Student: The target is a bacterial ChsH2 C-terminal OB-fold domain-containing protein.

Target sequence: MNKSLIPLLPIWKCGCGYGTVVERPYCPKCHDLLQPFSTSPLGVVLSWTIIHVTPSGETEPYGLAMVGLDIGINAMAKFEHGKIPEIGNKVAIEIHEDGLRWIKYLPDTPLSDK

Starting minibinder: PSEEEIEEVKKLLRELLEENGVKVSEEKFEKIARYIAEALNGKDPEASYYLEQFGIKSPYDAAKLFMLFVIHNQIPYLN

Predicted structure:
Amino acid sequence: MNKSLIPLLPIWKCGCGYGTVVERPYCPKCHDLLQPFSTSPLGVVLSWTIIHVTPSGETEPYGLAMVGLDIGINAMAKFEHGKIPEIGNKVAIEIHEDGLRWIKYLPDTPLSDK
Amino acid sequence: PSEEEIEEVKKLLRELLEENGVKVSEEKFEKIARYIAEALNGKDPEASYYLEQFGIKSPYDAAKLFMLFVIHNQIPYLN
């Protein structure tokens, strides 16, 4: 497996210790400017839910998973409705062409091991 | 957000918390419900960012998203 093919994930951090994967100008704790960094996209699935996207209800459902990144920041990422990740699975987060964070299932991680 | 909107959010949030076995104090429950209602009305830049990024418009789906944030302590001023 070529580990260099999984791009680093952009994050925003404050000197006060707050960090987020959501681009925003100011820290919600101390109100200083957040600074951009790049970090490992690897983490563990903590929980998930299924979302119905539009008020009309005609768009197909999708999943949102909370991922605990190895660096200690949690990040929300999308997954396909029919491919629910197991809690505890190691995954990566990729930014797709839609600009959104998506779950990337790792080849060496069991996806249905329970 | 109106008190009617907040009460609708509380109803949805209570159902979701019960379904998932999540316990919160009444004080924290009230704060979470108001946070969700404010996000749906575009009154909180952080919360609105998540809703906009994932295209979430319904109160039920918003409650689902923010329940995950609450469980994992992702809303700093609510902890």
């Amino acid at each position: 497996m070529n580990k260099s093919l999984i791009p680093l994930l952009p994050i925003w951090k404050c000197g006060c210790g707050y960090g987020t994967v959501v681009e925003r100008p100011y820290c919600p704790k101390c109100h200083d400017l957040l600074q951009p960094f790049s970090t490992s996209p690897l983490g563990v699935v903590l929980s998930w839910t299924i979302i119905h996207v539009t008020p009309s209800g005609e768009t197909e459902p999708y999943g949102l998973a909370m991922v605990g990144l190895d660096i200690g920041i949690n990040a929300m990422a999308k997954f396909e409705h029919g491919k629910i990740p197991e809690i505890g699975n190691k995954v990566a987060i990729e930014i797709h062409e839609d600009g959104l964070r998506w779950i990337k299932y790792l080849p060496d991680t069991p996806l249905s091991d329970k | 957000p109106s008190e009617e909107e907040i009460e609708e959010v509380k109803k949805l949030l209570r159902e979701l918390l019960e379904e998932n076995g999540v316990k919160v104090s009444e004080e924290k429950f009230e704060k979470i419900a108001r946070y969700i209602a404010e996000a749906l009305n575009g009154k909180d830049p952080e919360a609105s960012y998540y809703l906009e990024q994932f295209g979430i418009k319904s109160p039920y789906d918003a409650a689902k998203l923010f329940m995950l944030f609450v469980i994992h302590n992702q809303i700093p001023y609510l902890n």

Tutor: Every structure here, and every gain, loss or tie in binding, is computed rather than measured.

Student: Do the binder substitutions Gln53 to Glu and Tyr60 to Glu weaken binding?

Tutor: No, predicted binding is stronger, and this mutant becomes the running best. Gln53, in helix 3, lies against target Leu100 and hydrogen-bonds to target Arg101. Glutamate has a similar size but a negative charge, and forms a salt bridge with that arginine. Position 60 has no lasting target contact before or after. The charge pairing is a plausible cause, though the two substitutions aren't separated.

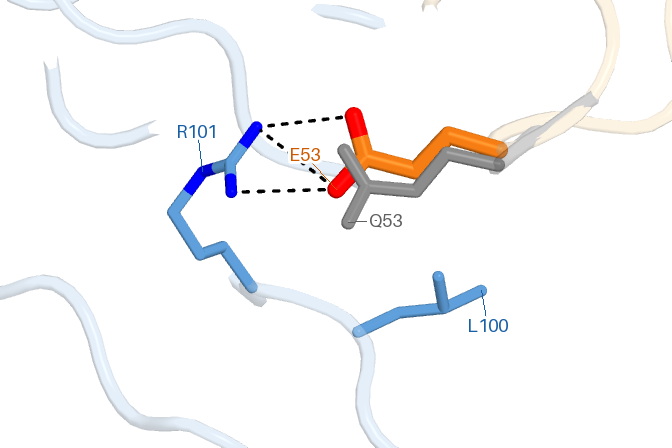
Binder Gln53 to Glu, with the old side chain gray, the new one orange, and target Leu100 and Arg101 blue. The close-ups each come from a single predicted structure, whose polar contacts are dashed; the text follows the consensus of the predictions, so the two can differ.

Student: Assess whether Ile56 to Tyr with Gln74 to His damages binding.

Tutor: It doesn't; modelled binding is about the same, and the running best stays. The binder's loop residue Ile56 touches target Ile51, and its Gln74, in helix 4, touches target Asn74. Neither replacement keeps a steady contact. New hydrogen bonds may compensate, from binder Glu19 to target Thr49 and, through backbone, from binder His72 to target Asn74.

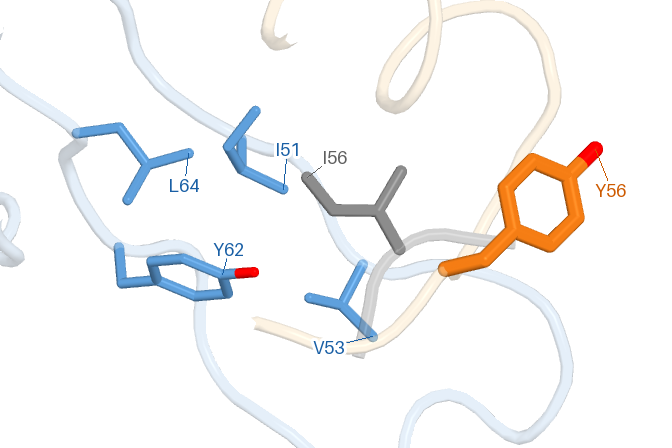
Binder Ile56 to Tyr, with target Ile51, Val53, Tyr62 and Leu64.

Student: How should Ile56 to Trp with Gln74 to Val rank against the running best?

Tutor: About level in predicted binding, so neither is kept. Again these positions let go of target Ile51 and Asn74, while binder His72 and Asn73 pick up hydrogen bonds to that asparagine. A large aromatic ring at 56 seems to find no stable seat on the target.

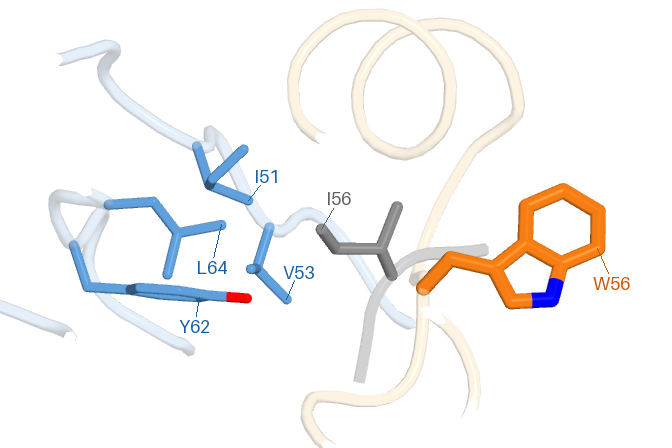
Binder Ile56 to Trp, with target Ile51, Val53, Tyr62 and Leu64.

Student: Judge Leu65 to Val with Gln74 to Val: does binding drop?

Tutor: No, it climbs sharply in the prediction, and both substitutions join the running best. In helix 4, Leu65 rests on target Leu64 and Met76, while the shorter valine keeps only Met76. Val74 gives up target Asn74. Elsewhere, binder Leu68 reaches target Ala65, and binder Asn20 and His72 gain hydrogen bonds to target Trp48 and Asn74 respectively, though some packing on target Pro28 and Met66 goes. Perhaps a smaller residue at 65 lets the helix settle better. Val74 also appears in the previous, neutral mutant, but with a different partner, so the credit remains shared.

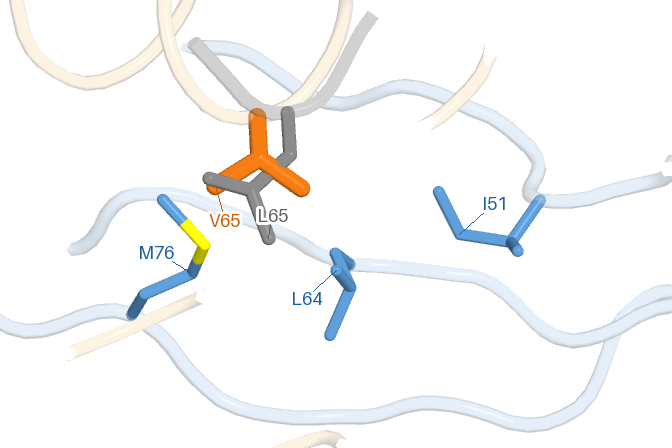
Binder Leu65 to Val, with target Ile51, Leu64 and Met76.

Student: Would I regret ordering Asp61 to Gln with Leu68 to Gln?

Tutor: Probably; predicted binding gets far worse. Gln61 preserves the aspartate's contacts with target Ile51 and the His52 backbone. Leu68, in the middle of helix 4, covers a largely nonpolar target patch including Trp48, Leu64, Ala65, Met66 and Met76. Glutamine hydrogen-bonds to target Ser47 and Leu64 but covers less of it. Those bonds may not repay the cost of taking an amide out of water.

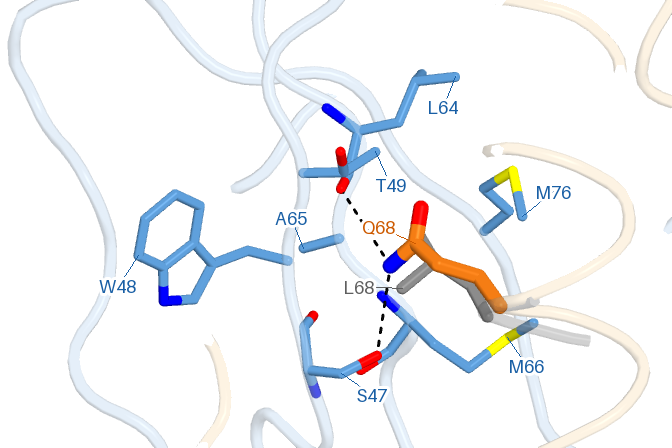
Binder Leu68 to Gln, with target Ser47, Trp48, Thr49, Leu64 and Met76.

Student: Does Ile56 to Val with Lys64 to Gly make a weaker binder?

Tutor: Yes, far weaker as modelled. Val56 still meets target Ile51. Lys64, in helix 4, lies along target Thr49 and hydrogen-bonds to the backbone of target Ile50, whereas glycine only grazes Thr49. Binder Glu19 and Asn20 also lose target Trp48. Glycine tends to destabilize helices, which could add to the cost of the missing side chain.

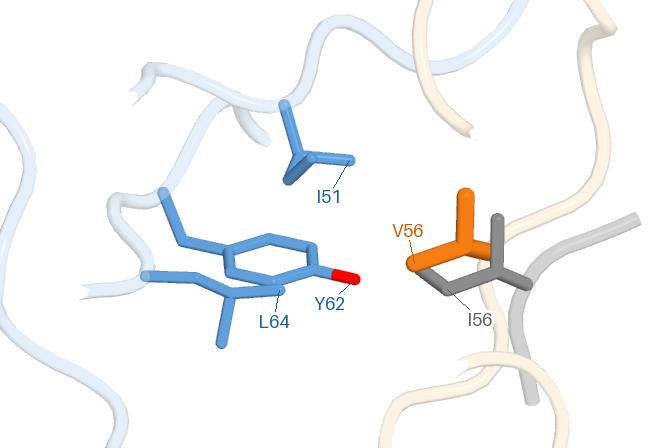
Binder Ile56 to Val, with target Ile51, Tyr62 and Leu64.

Student: Assess whether Glu5 to Met with Tyr77 to Ala harms binding.

Tutor: It doesn't; computed binding improves, and both are carried forward. Position 5 is in helix 1 and position 77 in a loop. Neither holds a steady contact with the target in either form, so the contacts don't explain the gain.

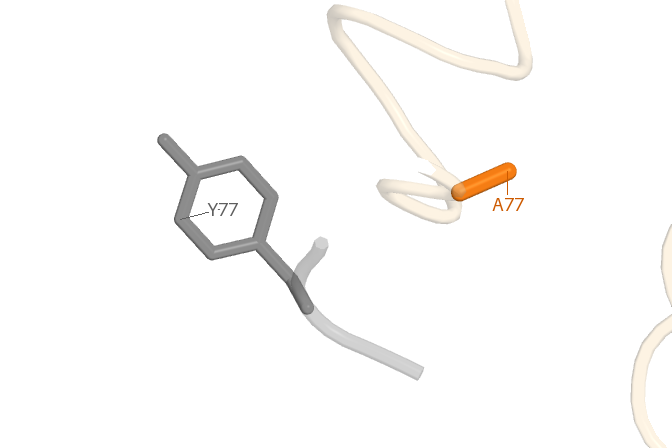
Binder Tyr77 to Ala, with the old binder laid onto the new pose and no target residue near enough to draw.

Student: Where does Asp61 to Thr with Phe69 to Leu rank against the running best?

Tutor: Far below it in predicted binding. Both sit in helix 4. Thr61 still touches target Ile51 but loses the hydrogen bond to the target's His52 backbone. Leu69 keeps the phenylalanine's contact with target Met66 and adds Met76. Binder Glu46 also parts from target Tyr18. The lost hydrogen bonds are a reasonable suspect, though removing the ring at 69 may matter too.

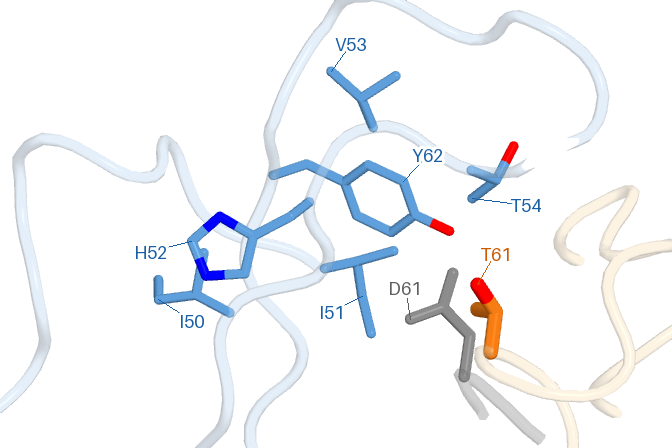
Binder Asp61 to Thr, with target Ile50, Ile51, His52 and Val53.

Student: Judge Tyr50 to Leu with His72 to Leu: does binding fall?

Tutor: Yes, it is predicted to fall steeply. Tyr50, in helix 3, nestles against target Val21, Val22 and Met76 and hydrogen-bonds to the Met76 backbone. Leucine loses that bond and Val21. Leu72 keeps the histidine's packing against target Leu46, Ser47 and Met66, but not its hydrogen bonds to Ser47 and Asn74. Nonpolar bulk alone seems insufficient at one or both sites.

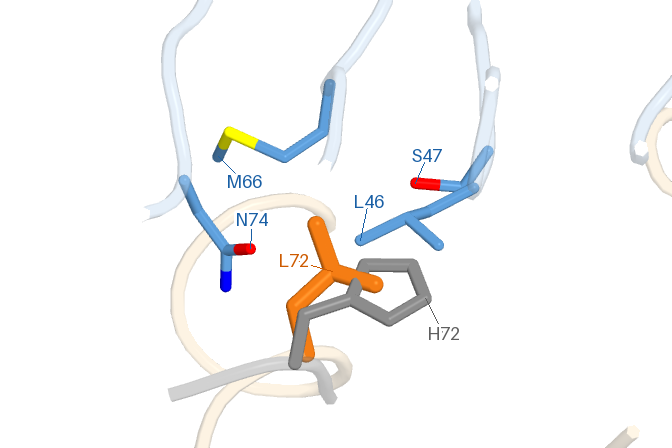
Binder His72 to Leu, with target Leu46, Ser47, Met66 and Asn74.

Student: Is Glu46 to Phe with Leu68 to Val a mutant I'd regret?

Tutor: Probably; modelled binding gets worse. Glu46, in helix 3, hydrogen-bonds to target Tyr18. Phenylalanine lies against target Tyr18, Pro28 and Lys29, but its ring cannot make that bond. Val68 stays on its patch, adding target Met66 and a backbone hydrogen bond with Ser47, yet no longer reaches target Leu64 or Ala65. Leucine's extra length may suit that surface better.

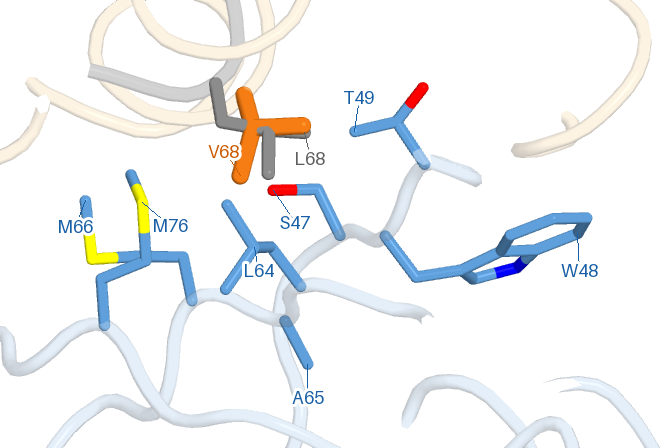
Binder Leu68 to Val, with target Ser47, Trp48, Leu64, Ala65 and Met66.

Student: Does Glu19 to Gln with Glu46 to Lys weaken the binder?

Tutor: Yes, weaker binding is expected. Gln19, in helix 1, keeps the contact with target Trp48 and adds a hydrogen bond to its backbone. Lys46 reverses the charge and leaves target Tyr18 for Pro28. As with phenylalanine, losing the Tyr18 bond may hurt, and nearby target Arg24 could also repel a lysine.

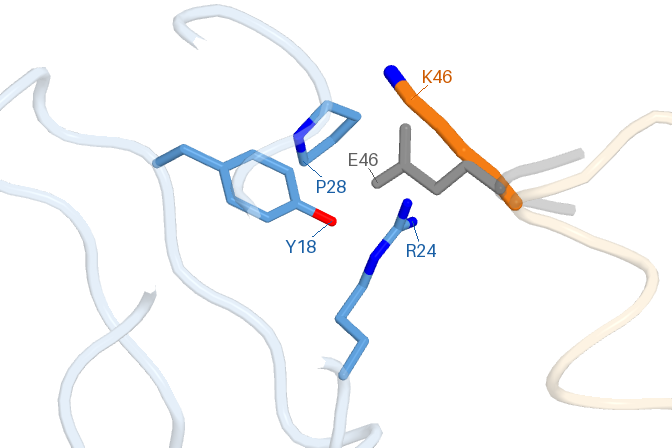
Binder Glu46 to Lys, with target Tyr18, Arg24 and Pro28.

Student: Assess whether Phe54 to Ile with Asp61 to Val damages binding.

Tutor: It does; predicted binding suffers badly. The ring of Phe54, in helix 3, spans target Leu64, Met76, Lys78 and Leu100, while the smaller isoleucine reaches only Leu64. Val61, like threonine, keeps target Ile51 but loses the bond to the His52 backbone. Either loss could account for the decline.

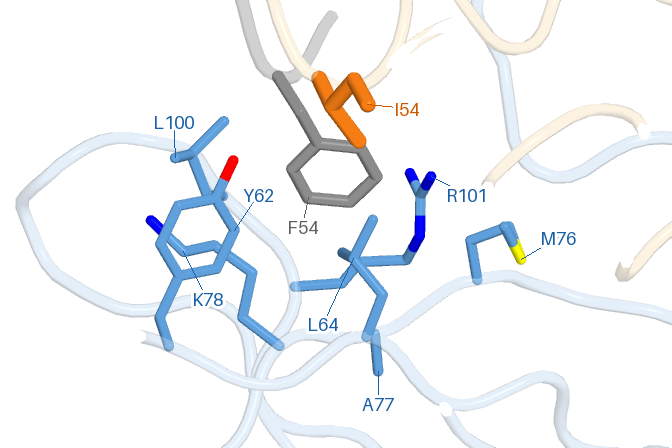
Binder Phe54 to Ile, with target Leu64, Met76, Lys78 and Leu100.

Student: How does Glu19 to Asp with Tyr50 to Met compare with the running best?

Tutor: It ranks below it in computed binding. Asp19 still touches target Trp48. Met50 retains target Met76 but loses the hydrogen bond to its backbone, along with target Val21 and Val22. Together with the leucine mutant, this suggests the site prefers tyrosine's combination of a broad ring and a hydroxyl.

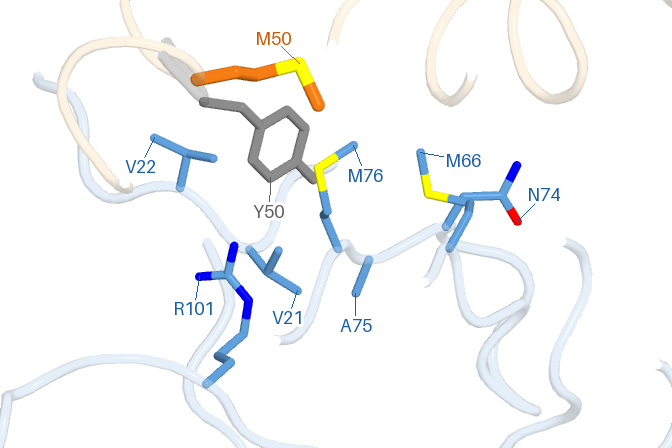
Binder Tyr50 to Met, with target Val21, Val22 and Met76.

Student: Judge Leu16 to Ile with Glu53 to Gln: does binding drop?

Tutor: Yes, the predicted drop is large. Leu16, in helix 1, only brushes target Trp48 and Thr49, and isoleucine brushes just Thr49. Restoring Gln53 trades the salt bridge with target Arg101 for a hydrogen bond, and binder Phe54 loses target Lys78. That fits a preference for negative charge at 53, although the beta-branched isoleucine might also disturb the binder's own packing.

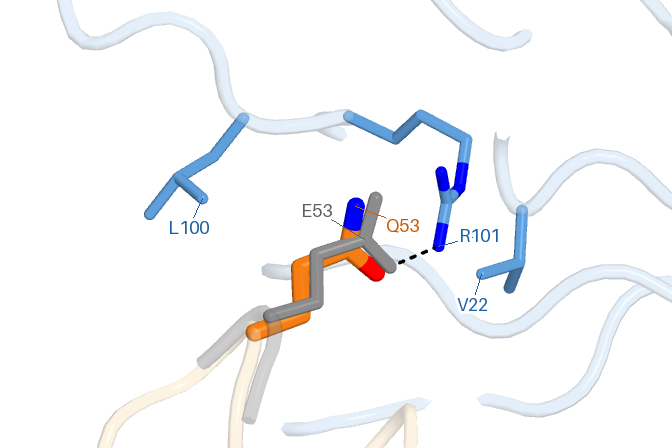
Binder Glu53 to Gln, with target Val22, Leu100 and Arg101.

Student: Would I be sorry to order Glu53 to Ala with Asn73 to Ser?

Tutor: Probably; expected binding is far worse. In the running best, Glu53 pairs with target Arg101, and Asn73, in helix 4, hydrogen-bonds to target Asn74. The mutant can't be placed reliably on the target, so its contacts are unknown. Alanine cannot form a salt bridge, but that explanation rests on chemistry alone.

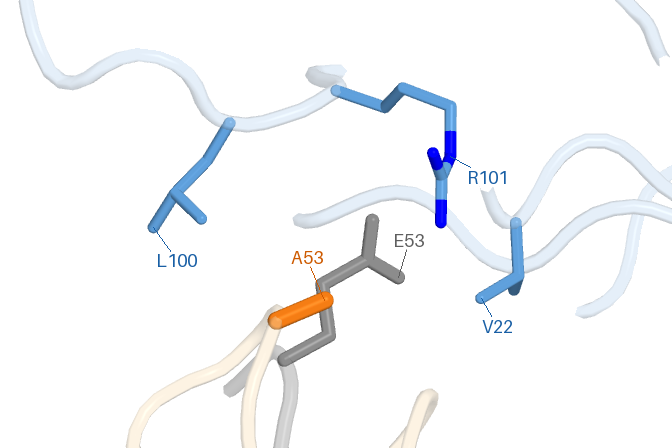
Binder Glu53 to Ala, with target Val22, Leu100 and Arg101.

Student: Does Lys64 to Ala with Asn73 to Ile give a weaker binder?

Tutor: Yes, much weaker by prediction. Ala64 touches target Thr49 but loses the lysine's bond to the Ile50 backbone. Ile73 exchanges its hydrogen bond for packing against target Met66 and Asn74. Alanine favors helices, unlike glycine, so the poor showing of both mutants suggests the lysine side chain itself matters, though neither isolates it.

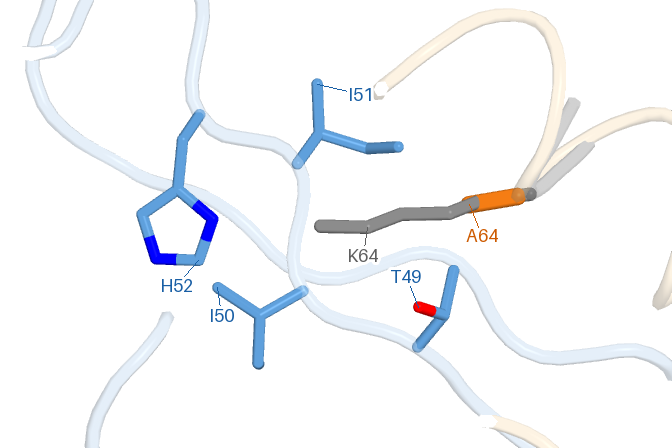
Binder Lys64 to Ala, with target Thr49, Ile50, Ile51 and His52.

Student: Which design is best overall?

Tutor: The one combining Glu5 to Met, Gln53 to Glu, Tyr60 to Glu, Leu65 to Val, Gln74 to Val and Tyr77 to Ala. It is predicted to bind far better than the start, with a confidently modelled interface.

Final sequence: PSEEMIEEVKKLLRELLEENGVKVSEEKFEKIARYIAEALNGKDPEASYYLEEFGIKSPEDAAKVFMLFVIHNVIPALN

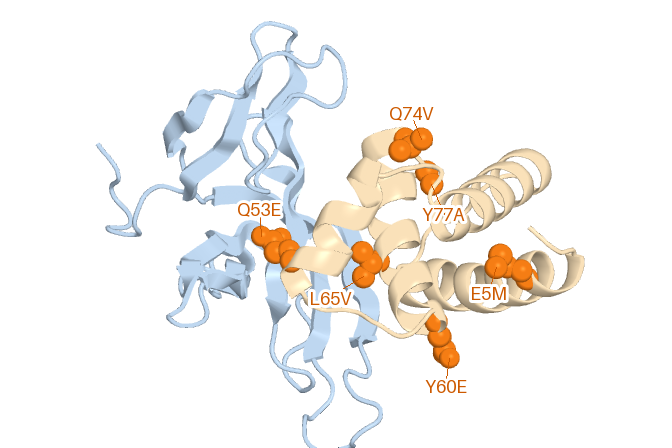
The final complex, with the target pale blue, the binder pale orange, and side chains that differ from the start as orange spheres.

Student: What does this target want from a binder?

Tutor: The predictions favor a nonpolar core on binder helices 3 and 4, edged by specific polar bonds, though paired substitutions leave each position's share uncertain. The core uses Phe54 and Leu68 against target Leu64 and Met76, a compact Val65 beside them, and Tyr50 both to pack and to bond to the target's Met76 backbone.

Around it, they favor glutamate at 53 for target Arg101 and at 46 for target Tyr18. Binder Asp61 and Lys64 supply hydrogen bonds to the target backbone at His52 and Ile50, while binder His72 and Asn73 engage target Ser47 and Asn74.

Mutants with large aromatics at 56 show no predicted gain. The changes to avoid, on these predictions, are removing the rings at 50 and 54, shortening Leu68 or making it polar, neutralizing Glu53, and trading the surrounding hydrogen bonds for packing alone.